User: The target is a winged helix DNA-binding protein from Bacillota.

Target sequence: MDKRQLRDRLTASLSRLYEGEAFACLAEFLQGEICALYHLSQSCGAGMNPSTLSEKLRVSRSRITATLSALRRKGFVTLKGSEDDRRRVWVTLTPEGAEFLRRKQQKVEEYFDRLVEGLGEANVMDLIRLIDLSTQIVGA

Starting minibinder sequence: SEELRRELRRFQRALAAGTLARDDFRDLFRAVEEADDDEEGDRLKDEAVAALILGFIQKVADYFSLRSQ

Here is the predicted structure of the unmutated complex.
Amino acid sequence: MDKRQLRDRLTASLSRLYEGEAFACLAEFLQGEICALYHLSQSCGAGMNPSTLSEKLRVSRSRITATLSALRRKGFVTLKGSEDDRRRVWVTLTPEGAEFLRRKQQKVEEYFDRLVEGLGEANVMDLIRLIDLSTQIVGA
Amino acid sequence: SEELRRELRRFQRALAAGTLARDDFRDLFRAVEEADDDEEGDRLKDEAVAALILGFIQKVADYFSLRSQ
């Protein structure tokens, strides 16, 4: 198989990985609504003001306000205080939000567990080696 | 090829900044699928697959870094 054929097969395989539910769930954790829910879950019920959330998610204040509005409409967070003064607003996670987060996190982890069990140690070690090599070749 | 070049550069900038989003992957995959198989397109596809691999690695690492906090 020549290099063009190998590249095309690799790209097709990566595209199928992208389309998978596990990657979709993983990507959601790293941005937007689910990432906000995750950080709120780490506050152990104490809540968090929008300024702290914007810093943790590395997004603007206006972006976090939009995200929190969407989460509130879905019933995943509760906001207390004035919408006119961000310093007076506290955000807490609802039981429904916590369960949604738990289900999303569980799906990602189930996918990784099945992958490791199905591949076995030898193949996982080979995958790690190839990832490390790839990073050195193109990322250095 | 112009579309693929544009999407590849956008993806690479987001990768370097650590700000890759799901849409960045979608857009680059689509641009690769739609690109011509001429010499330039072929070279750009090589770069795109490398960038996609690094992007997946980065997102997995980001997820576990978040979990470890």

Model: All structures and effects here come from computation, and none from experiment.

User: The first candidate is L52D/K59R, in the binder's third helix. L52 grazes target L14, and K59 rests against target L30. What happens?

Model: Predicted affinity falls sharply, so the starting sequence remains the working design. The binder cannot be placed reliably. A carboxylate beside a leucine may be costly, but either substitution could be responsible.

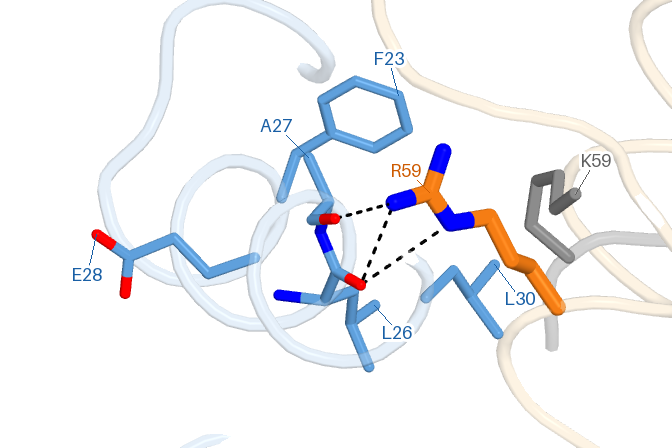
K59R near target F23, L26, A27, E28 and L30, with the old side chain gray, the new one orange and target residues blue. Here and below, any dashes link polar atoms that lie close in one sampled model; only those that persist from model to model count as bonds in the text.

User: What about D42E/S65D, in the same helix? D42 forms salt bridges with target R4 and R7 and a backbone hydrogen bond with R7, while S65 has no lasting contact.

Model: The modelled interface improves, and both substitutions enter the working design. E42 keeps those interactions and also packs against R4, while D65 stays clear of the target. Glutamate's extra reach may suit the arginines, though its effect is not isolated.

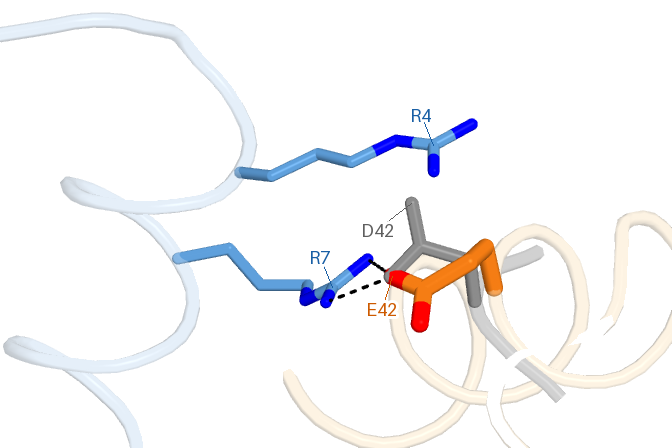
D42E with target R4 and R7.

User: And L20S/L52E? Binder L20 is a loop residue with no stable partner, and L52 brushes target L14.

Model: The pair is predicted to destabilize the complex and is dropped. No dependable binding arrangement emerges. An acid at 52 again accompanies a loss, suggesting a preference for nonpolar side chains, although L20S may contribute.

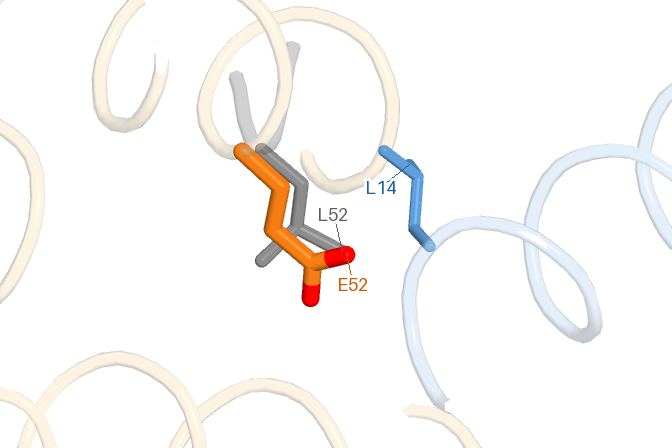
L52E with target L14.

User: Binder D62, in the third helix, lies against target L30. How does D62Q fare?

Model: Predicted affinity falls, so D62 stays. Q62 still meets L30, but binder K59 loses a contact it makes in the working design with target F23. That indirect change may explain the decline.

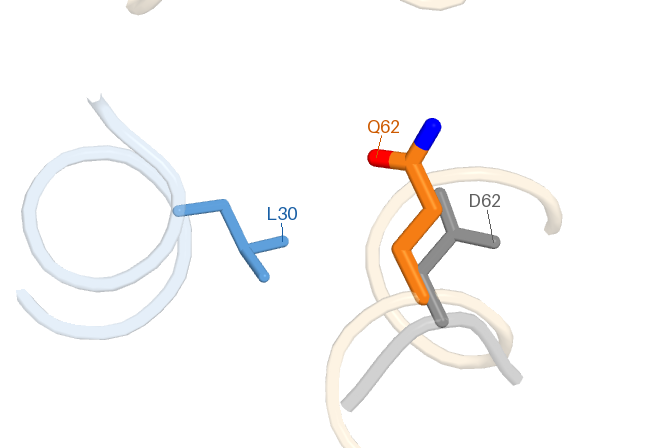
D62Q with target L30.

User: Next is I53V/F56L, midway along that helix. I53 lightly touches target L10 and L14, and F56 nestles among target L14, L17, Y18 and F23.

Model: The modelled interface deteriorates, and neither is kept. The binder's position becomes uncertain. Both side chains shrink, plausibly leaving this hydrophobic patch underfilled.

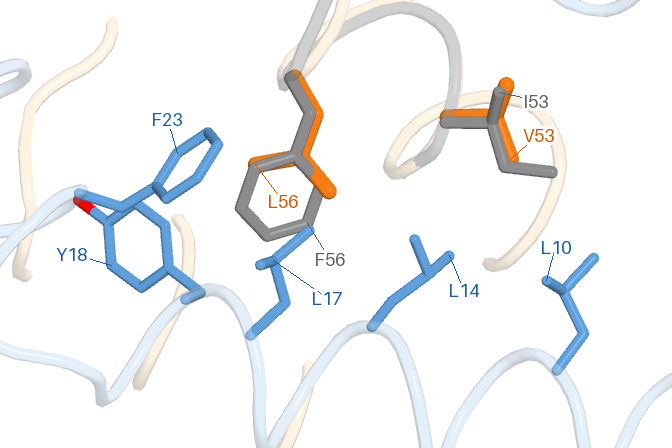
F56L and I53V with target L10, L14, L17, Y18 and F23.

User: What does F56M/R67Y do? Binder F56 occupies that same patch, and R67, near the helix's end, forms a salt bridge with target E109.

Model: It lowers predicted affinity and is set aside. M56 loses target Y18. Y67 gives up the salt bridge to pack on target F29 and Y38 and hydrogen-bond to that F29's backbone. Binder F25 also loses target F23, and binder Y63 loses target F112 and its hydrogen bond to E109. The gains apparently cannot offset these losses.

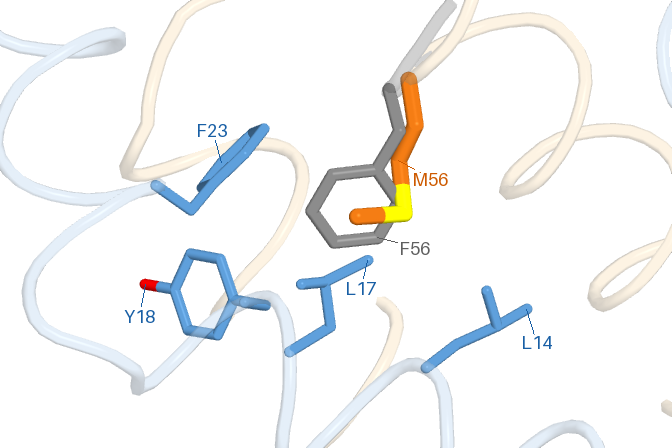
F56M with target L14, L17, Y18 and F23.

User: In the binder's second helix, F25 sits against target Y18 and F23. What about F25M?

Model: This is predicted to destabilize the complex severely, so F25 stays. No trustworthy placement is found. Flexible methionine probably cannot replace a flat ring against these aromatic residues.

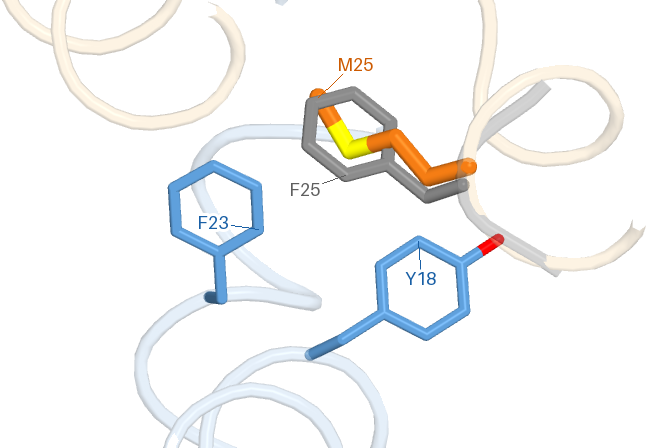
F25M with target Y18 and F23.

User: Binder K59 contacts target F23 and L30. How does K59N do?

Model: The modelled interface deteriorates, leaving the working design unchanged. N59 touches target L26 and L30 but not F23, and binder Y63 loses target F112 and its hydrogen bond to E109. A short, polar side chain seems poorly matched to this nonpolar surface.

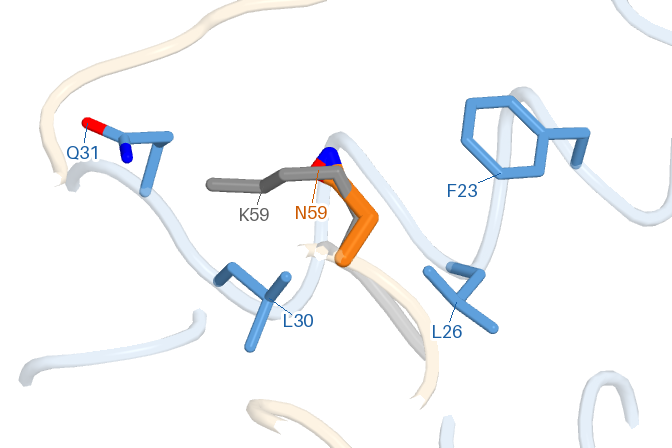
K59N with target F23, L26, L30 and Q31.

User: And K59F, replacing that same lysine against target F23 and L30?

Model: Predicted affinity rises, and F59 joins the working design. It keeps both contacts and adds target A27, while binder R22 gains a backbone hydrogen bond with target Q31. The ring likely covers this hydrophobic surface better than lysine, without bringing a charge.

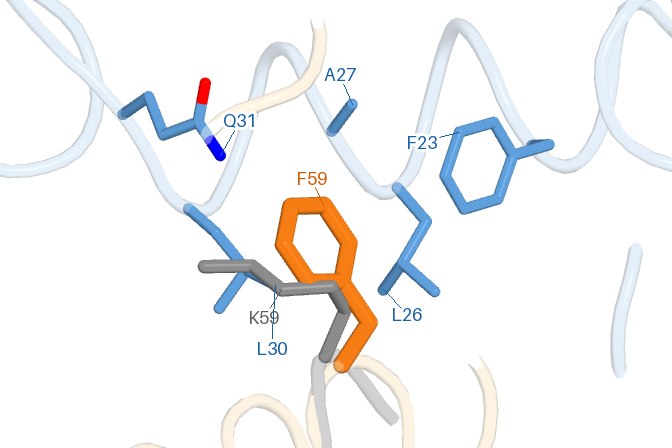
K59F with target F23, L26, A27, L30 and Q31.

User: Binder I53 now packs against target L10 and L14. What follows from I53R?

Model: Predicted affinity falls steeply, and I53 is retained. The complex has no well-defined arrangement, probably because a long, charged side chain fits badly against these leucines.

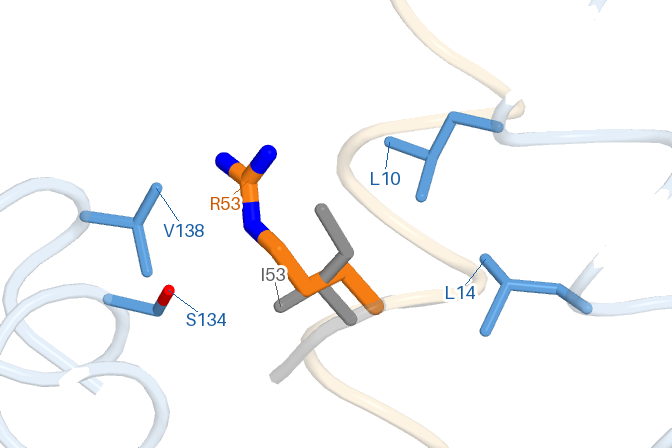
I53R with target L10, L14, S134 and V138.

User: What about K45E/L54F, in the third helix? K45 lies against target R7 despite their like charges, and L54 currently has no persistent contact.

Model: The modelled interface deteriorates badly, so both are discarded. The binder is not reliably positioned, which leaves the cause unclear. E45 might be expected to attract R7, but it also adds an acid near binder E42 and D46, and F54 adds bulk.

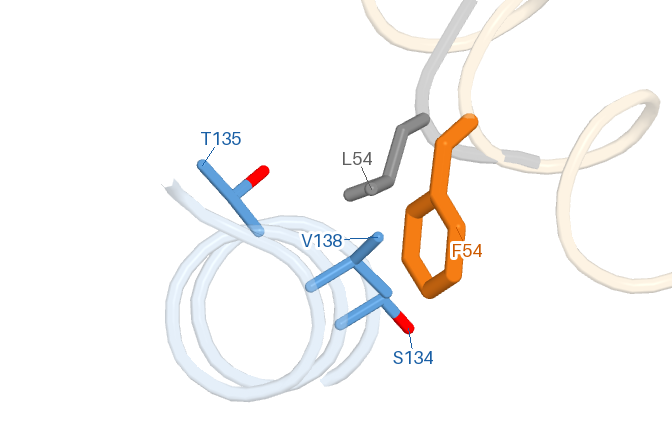
L54F with target S134, T135 and V138.

User: The next candidate is F25T/R26Q, in the second helix. F25 contacts target Y18 and F23, and R26 also leans on Y18.

Model: A large fall in predicted affinity rules it out. T25 keeps only Y18, Q26 disengages, and binder R22 loses target Y18, A27 and Q31. Binder L52 and F56 gain backbone hydrogen bonds with Y18, suggesting a rearrangement around the tyrosine that does not repay the lost packing.

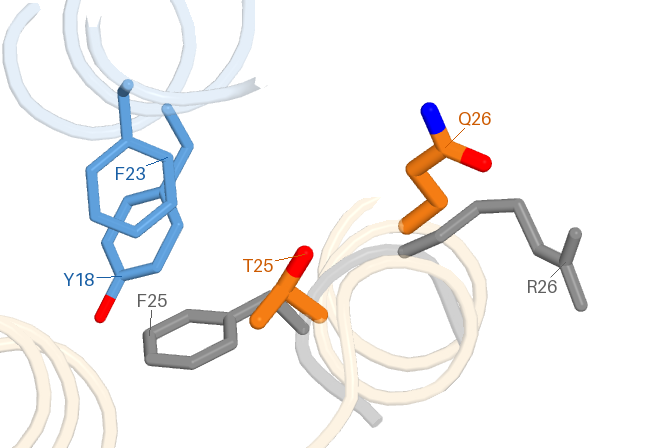
F25T and R26Q with target Y18 and F23.

User: In that helix, binder F29 covers target T11, L14, S15 and Y18. How does F29M fare?

Model: It is predicted to destabilize the complex greatly and is not adopted. M29 misses L14, and binder R22 and R26 lose Y18, which binder L52 now meets. R22 also loses its bond with target Q31. The ring may help hold this helix in place.

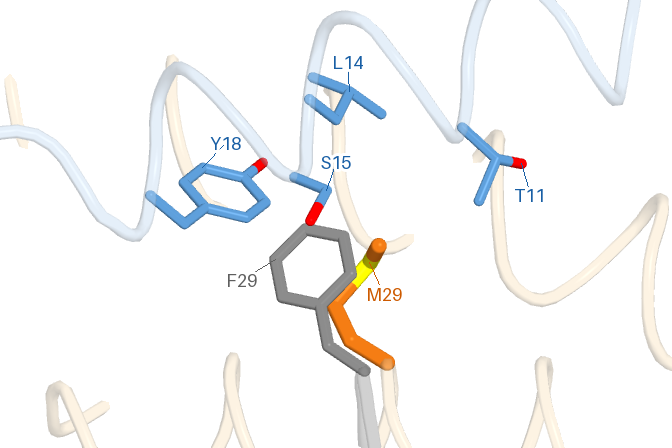
F29M with target T11, L14, S15 and Y18.

User: Binder G18, in a loop, makes a backbone hydrogen bond with target R58. What does G18R do?

Model: The modelled interface improves, so R18 is carried forward. It keeps the bond and packs against R58, while binder L66 gains target H39. Arginines can stack, and the added packing may outweigh their repulsion.

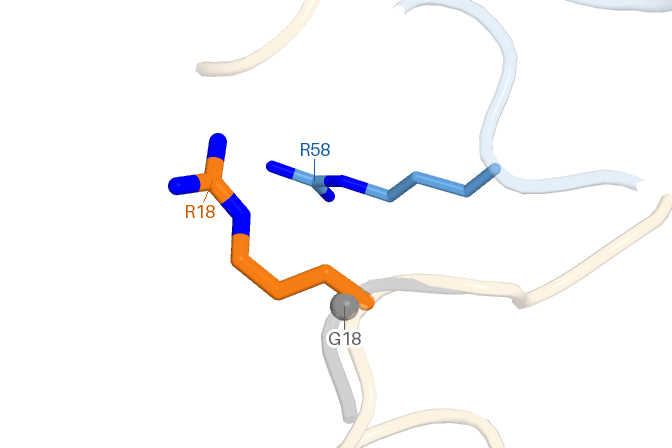
G18R with target R58.

User: And A17D/A21S? Binder A17, in the first helix, skims target R58, and A21, in the loop, skims target Q31.

Model: Predicted affinity falls, and both alanines stay. D17 makes a backbone hydrogen bond with R58, S21 remains marginal, and binder V49 gains target T11, but binder L66 loses target H39. These mixed changes give no clear explanation.

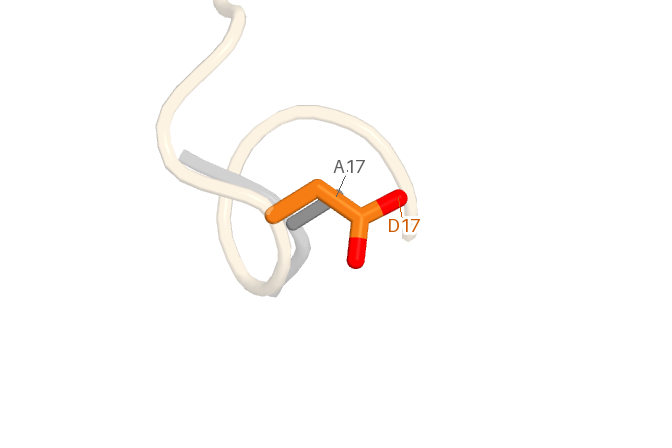
A17D, with no target residue close enough to be drawn.

User: Binder V49, in the third helix, touches target R7 and L10. What about V49I?

Model: The modelled interface deteriorates markedly, so V49 remains. I49 keeps both partners and adds target T11, so the contacts do not account for the loss. Crowding is one possibility.

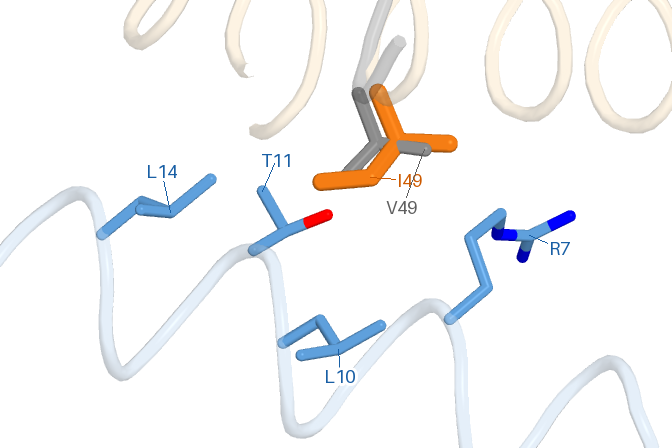
V49I with target R7, L10, T11 and L14.

User: How about A50G/D62Q, in the same helix? A50 contacts target V138, and D62 contacts target L30.

Model: Together they are predicted to stabilize the complex, and both enter the working design. G50 leaves V138, Q62 stays on L30, and binder L66 gains target C35. Binder R18 and L20 lose backbone hydrogen bonds with target R58 and Q31, respectively. D62Q alone was unfavorable in an earlier background, so either G50 or the intervening substitutions may make the difference.

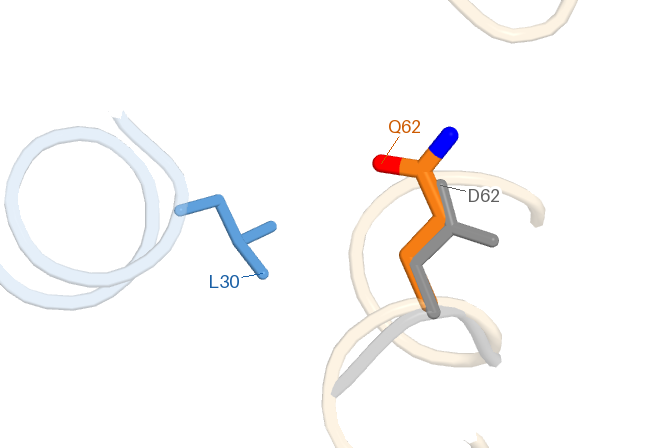
D62Q with target L30.

User: What happens with E42D/G50L? Binder E42 pairs with target R4 and R7, and G50 has no regular partner.

Model: Predicted affinity falls, and the pair is not kept. D42 preserves the same interactions, and L50 finds no lasting contact. Binder L20 regains its bond with target Q31, but binder L54 and L66 lose target V138 and C35, respectively. Bulk at 50 or a shorter acid at 42 could shift the helix.

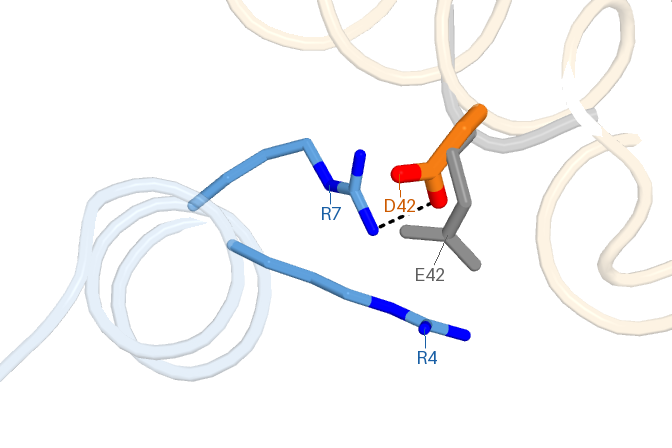
E42D with target R4 and R7.

User: Which design is best overall?

Model: The one carrying G18R/D42E/A50G/K59F/D62Q/S65D. Its predicted affinity is far above the starting design's, and its interface is modelled with confidence.

Final sequence: SEELRRELRRFQRALAARTLARDDFRDLFRAVEEADDDEEGERLKDEAVGALILGFIQFVAQYFDLRSQ

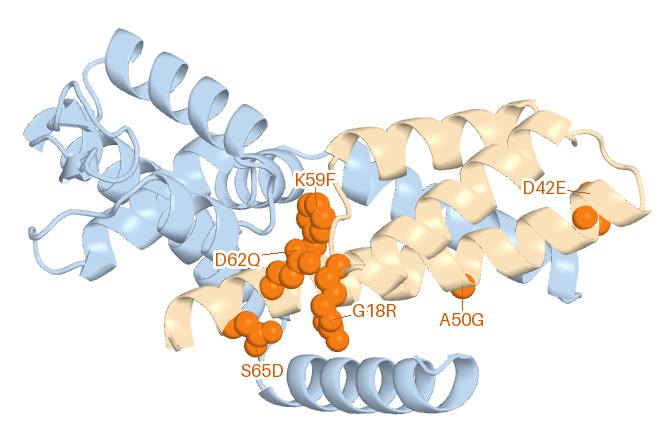
The whole final complex, with the target pale blue, the binder pale orange and side chains that differ from the start as orange spheres.

User: What does this target want from a binder?

Model: The predictions favor an aromatic core, with binder F25, F29 and F56 covering the target's surface around L14, Y18 and F23, and binder R22 and R26 flanking Y18. Phenylalanine at binder 59 extends this packing over target L26, A27 and L30.

At one end of the third helix, they favor acids at binder 42 and 46, facing the target's R4/R7 patch. At the other, the best design has binder Y63 and R67 engaging target E109, F64 on target F112, and L66 against target C35, Y38 and H39. Between them, valine suits binder 49, isoleucine suits 53, and a small residue appears to suit 50. In the loop, arginine is preferred to glycine at binder 18.

The predictions argue against replacing the core rings with methionine or smaller residues, lengthening V49, or putting arginine at 53 or asparagine at 59. Acids at 52 also look unfavorable, though they appear only in paired substitutions.